A binder for this site on a HigA family addiction module antidote protein from Phyllobacterium faced a mixed chemical problem. It had to cover hydrophobic helices and neighbouring loops while accommodating the charged and polar groups scattered among them.

Target sequence: MMMKTPANRWTPHWAIHPGEHLRECIEAHGLTTEEFARRIEVPVAIVDAIIAGQHPITLDIATCIDRTLGIMPELWFVLQLRWQRYQESFQASA

Starting minibinder, 69 residues: SMTPEEKEEAIRELIEEIKMKADVIEKLTDRMEYGKLSEKFPKALKRILKNLIESLKETIEALIEVLNQ

Folding the sequences together gives this model.
């Protein structure tokens, strides 16, 4: 009983925060985070926080990502939900 | 242990999540093929796609678990 178990077993075995995926896309597009932040009209500190997993990708930001990189907003929300569930299981064990 | 009402609601929520995740995966693959995203981010998109597919599989496994209760 102590070895595991979220109550509903609906917990990811692993997760990658969506900011890590965003960083990879920005780099593959040939941009620095400063250039990307300028294109989406968001302070670079916010982009850095997103990449670090410390700030959510909001609908407004996801829409700008779609316009700039061509990645639909719904993708980020699926990834964020998975990351949040993973974090909740991780912190529940603390 | 779930009440019948809790089980029915959990099933409904899981099916809705499965549908939403499948739709996102389909849209991503369409953009990779017709929007040429795979030319810009081939490695990053493969990692994202793997993440999305694993999330879908886990949601299906959760549904199976609820159905077996």

All structures were computed, and each mutation's effect was inferred from those predictions rather than measured. Two binder helices formed the interface. Each mutant was built on and compared with the reference, the best design so far. Mutations always refer to the binder.

The first mutant combined L52Y and T59V in helix 2. Leu52 had rested against target Leu75, Val78 and Leu79, and Thr59 against target Trp10. Interaction with the target was predicted to be strongly disfavoured. No reliable pose emerged, so new contacts could not be read. Tyrosine may have been too bulky for leucine's hydrophobic seat, though T59V could also have contributed.

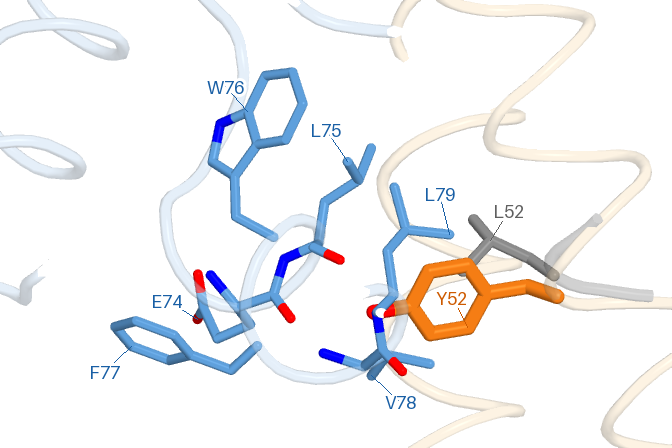
L52Y laid onto the earlier pose near target Leu75, Val78 and Leu79, with the old side chain gray, the new one orange and target residues blue. The close-ups each come from a single predicted structure, whose polar contacts are dashed; the discussion ignores those that don't recur across predictions.

N51E changed a helix 2 asparagine that touched target Trp14 and Leu79 and hydrogen-bonded to target His21 and Arg82. The mutant was predicted to bind more strongly and became the reference. Glu51 kept those partners, reached target Ile16 and hydrogen-bonded to its backbone, and formed a salt bridge with Arg82. A carboxylate probably suited this cluster of hydrogen-bond donors and positive charge better than a neutral amide.

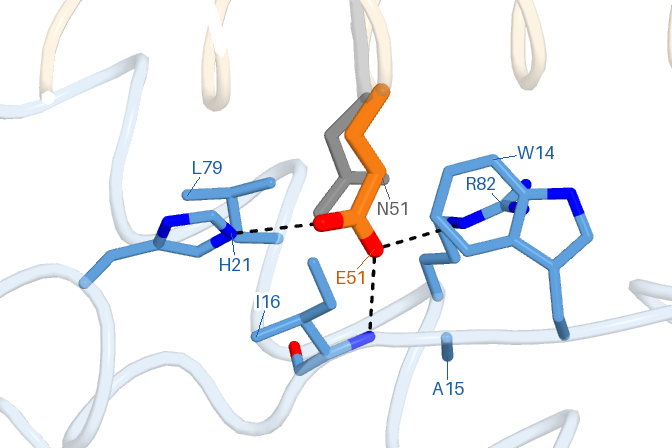
N51E among target Trp14, Ile16, His21 and Arg82.

R47H and E51V replaced Arg47, salt-bridged to target Glu24, and Glu51 with its polar network. Modelled in complex, the mutant seemed a weaker binder. His47 hydrogen-bonded to Glu24 and touched target Ile16 and His21, while Val51 retained only Trp14 and Leu79. Either lost salt bridge could have mattered.

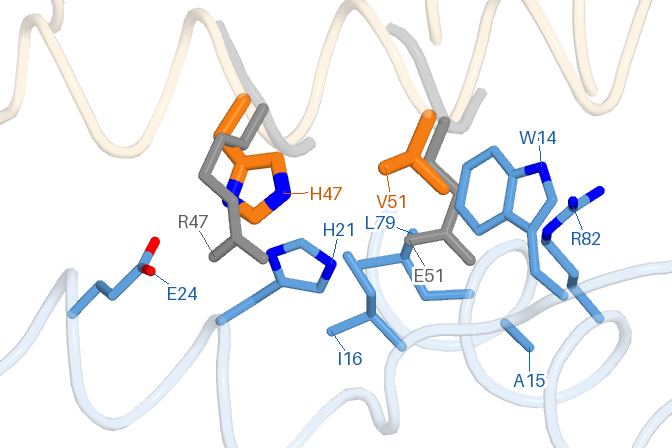
R47H and E51V near target Trp14, His21, Glu24 and Arg82.

F41Q and S55W altered helix 2, where Phe41 covered target Cys25, Ala28, His29 and Leu69, and Ser55 met target Arg82. With both in place, the binder roughly matched the reference in prediction, and neither was kept. Gln41 held only Ala28, whereas Trp55 spread across target Val78, Leu81 and Arg82. A packing gain may have offset a loss.

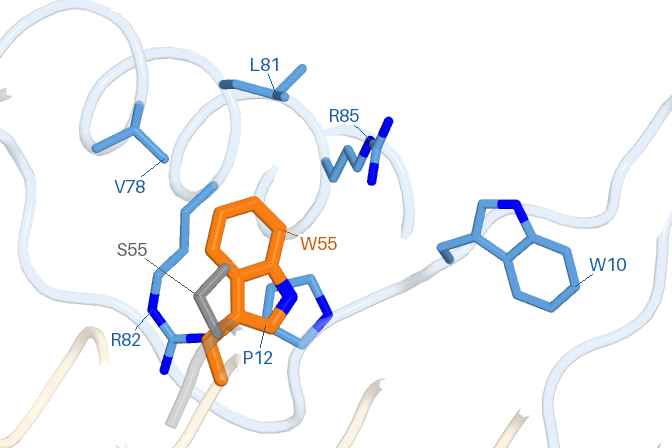
S55W beside target Val78, Leu81 and Arg82.

V24E and I48V changed one residue on each helix. Val24 had touched target Glu74 and Leu75, and Ile48 target His21 and Leu75. For predicted binding, the pair was highly detrimental. Both positions lost Leu75: binder Glu24 met target Val78, and Val48 lay against target His21 and Leu79. Placing an acid near Glu74 while thinning the hydrophobic cover was a plausible cause.

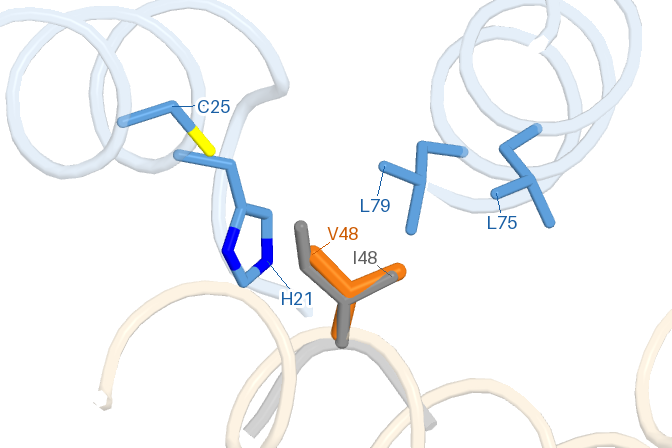
I48V near target His21, Leu75 and Leu79.

E13I and L28Y fell in helix 1, where Glu13 had no steady partner and Leu28 touched target Leu75. The mutant was expected to bind less strongly. Ile13 grazed target Asn8 and Tyr28 stayed on Leu75, but binder Val24 lost Leu75 and binder Lys27 lost its salt bridge to target Glu74. The larger ring may have displaced its neighbours.

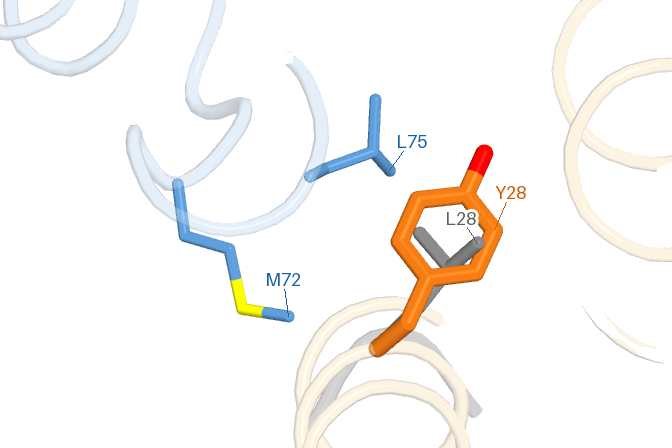
L28Y beside target Met72 and Leu75.

E51M and E54W replaced Glu51, bonded to target Ile16, His21 and Arg82, and Glu54, which leaned on target Trp14. The modelled interaction was heavily disfavoured. Trp54 still met Trp14, but Met51 touched only Trp14 and Leu79. As with valine, the missing polar bonds were the likeliest cost, although the mutations were not separated.

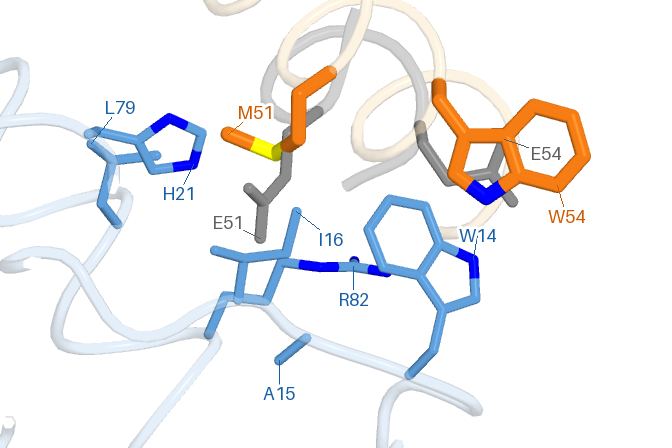
E51M and E54W near target Trp14, His21 and Arg82.

A44G removed a helix 2 methyl group that sat against target Glu24. Computed binding was weaker than the reference's. Gly44 scarcely reached Glu24, and binder Arg31 lost its salt bridge to target Asp66. Glycine probably cost both packing and helix stability.

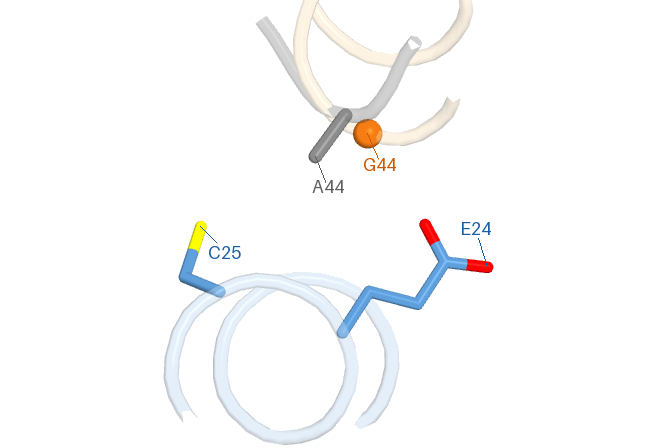
A44G beside target Glu24 and Cys25.

L28F and K40N changed Leu28, on target Leu75, and Lys40, which only brushed target Ala28. The modelled mutant appeared to bind more weakly. Phe28 kept Leu75 and Asn40 settled against Ala28, but binder Lys27 again lost target Glu74. The resemblance to the tyrosine mutant suggested that rings fitted position 28 poorly.

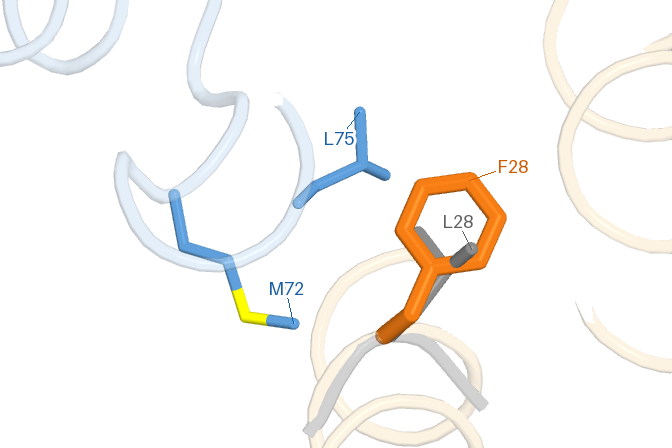
L28F beside target Met72 and Leu75.

L28G and E51F removed the leucine on target Leu75 and the carboxylate paired with target Arg82. With these in place, the binder fell far below the reference in prediction. The pose shifted, and Gly28 merely grazed target Met72. Phe51 touched all of glutamate's partners without any of its polar bonds, hinting that filling this space was insufficient, though the lost leucine clouded that reading.

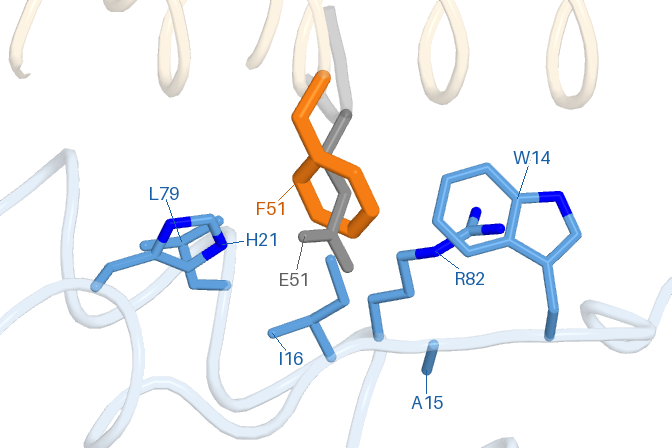
E51F among target Trp14, Ile16, His21 and Arg82.

R31K and E65D conserved charge. Arg31, in helix 1, had engaged target Asp66, Met72 and the Gly70 backbone, while Glu65 had no steady partner. For predicted binding the pair was about neutral, and it was not retained. Lys31 held only Gly70, and Asp65 remained uninvolved. The Asp66 salt bridge seemed dispensable, unless new contacts elsewhere compensated.

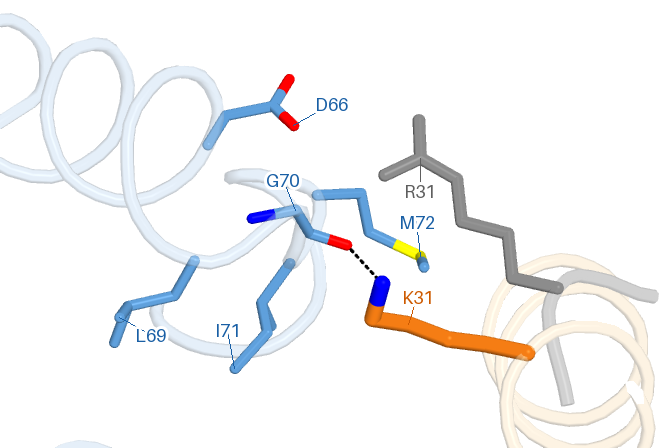
R31K near target Asp66, Gly70 and Met72.

V24M and E54K replaced Val24, on target Glu74 and Leu75, and Glu54, on target Trp14. The prediction pointed to weaker binding. Met24 added target Val78, but binder Leu28 lost Leu75, while Lys54 stayed on Trp14. Crowding by methionine or a positive charge near target Arg82 could have been responsible.

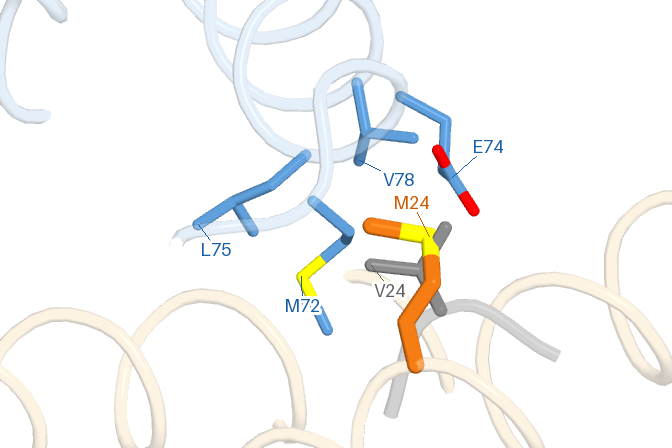
V24M near target Glu74, Leu75 and Val78.

E17N and F41M changed the helix 1 glutamate salt-bridged to target Arg85 and the ring covering target Cys25, Ala28, His29 and Leu69. Interaction was predicted to be favoured, and both mutations joined N51E in the reference. Asn17 skimmed target Trp10 and Leu81, and Met41 kept all the ring's partners except Leu69. Binder Glu9 and Ala10 now reached target Ala7, with Ala10 also meeting Asn8. This wider footprint may have helped, but neither mutation could be credited alone.

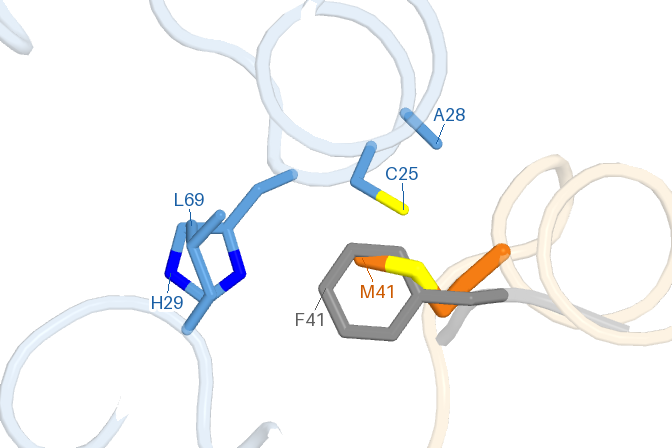
F41M near target Cys25, Ala28, His29 and Leu69.

E58D and E65D shortened two helix 2 acids. Glu58 had touched target Pro12, hydrogen-bonded to target Trp10 and the His13 backbone, and paired with target Arg82, whereas Glu65 had no steady contact. The mutant was computed to bind less strongly than the new reference. Asp58 kept only the salt bridge and Asp65 found no partner, pointing to lost reach at position 58.

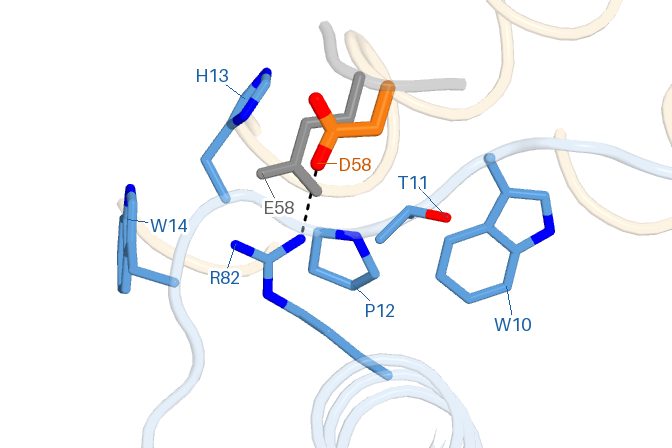
E58D near target Trp10, Pro12, His13 and Arg82.

E58D was then made alone, shortening the same glutamate between the target's Trp10 loop and Arg82. In the model it too seemed a weaker binder. Asp58 again held only Arg82, so E65D was not needed for the decline. With charge unchanged, aspartate was probably one methylene too short to reach the loop.

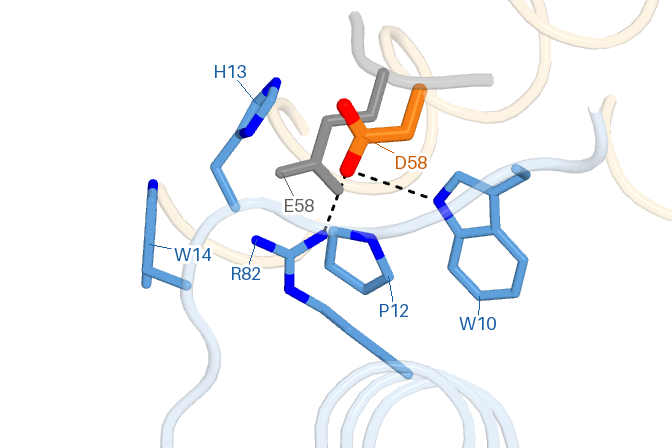
E58D alone, near target Trp10, Pro12, His13 and Arg82.

E13I was also made alone. In this reference, Glu13 hydrogen-bonded to the backbone of target Ala7 and Asn8 and to the Asn8 side chain. With isoleucine in place, the binder underperformed the reference in prediction. Ile13 rested on Ala7, and neighbouring binder residues lost contacts with that segment. Nonpolar contact apparently did not repay the lost hydrogen bonds.

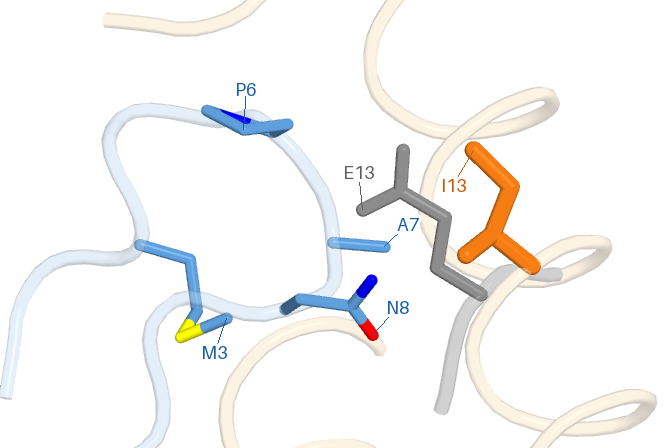
E13I beside target Ala7 and Asn8.

R31F and E54Y replaced Arg31, by now hydrogen-bonded to the backbone of target Leu69 and Gly70, and Glu54, on target Trp14. For predicted binding the pair was beneficial, and the mutant became the reference. Phe31 lay against Gly70, while Tyr54 kept Trp14 and added a hydrogen bond to target His13. Binder Glu13 lost its bonds to Asn8. Either ring could have supplied the gain: glycine leaves backbone open for flat packing, and tyrosine made a bond that tryptophan and lysine at position 54 had not.

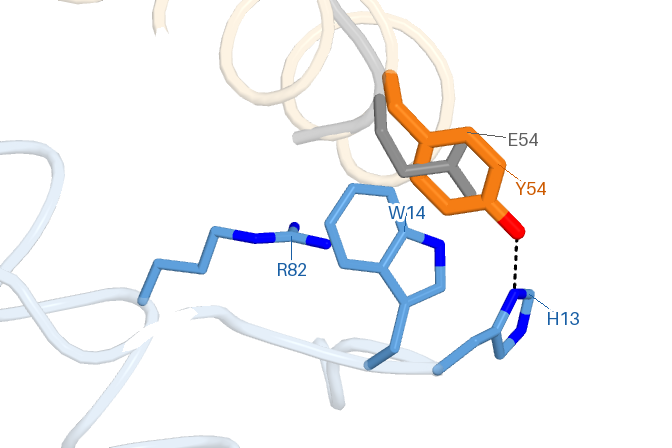
E54Y near target His13, Trp14 and Arg82.

That mutant, carrying E17N, R31F, F41M, N51E and E54Y, was the best overall. It had a confidently modelled interface and was predicted to bind far better than the starting design.

Final sequence: SMTPEEKEEAIRELIENIKMKADVIEKLTDFMEYGKLSEKMPKALKRILKELIYSLKETIEALIEVLNQ

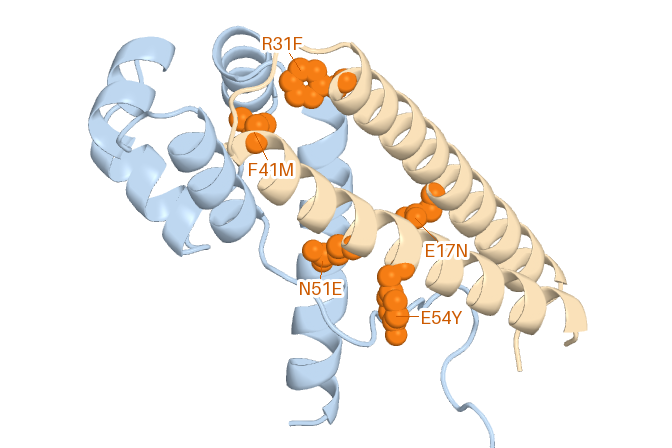
The final complex, with the target pale blue, the binder pale orange and side chains that differ from the start as orange spheres.

Overall, the predictions favoured glutamates at binder positions 51 and 58, each pairing with target Arg82 while reaching loop backbone. Single mutations supported both, as they did alanine over glycine at 44 and, in one background, glutamate over isoleucine at 13. Paired mutations suggested keeping aliphatic Val24, Leu28, Ile48 and Leu52 over target Leu75 and Val78. Binder Asn17 with Met41, and Phe31 with Tyr54, were favoured as pairs. The changes to avoid were a shorter acid at 58 and, on paired evidence only, nonpolar residues at 51, rings at 28 or 52, glycine at 28, and charge or extra length at 24.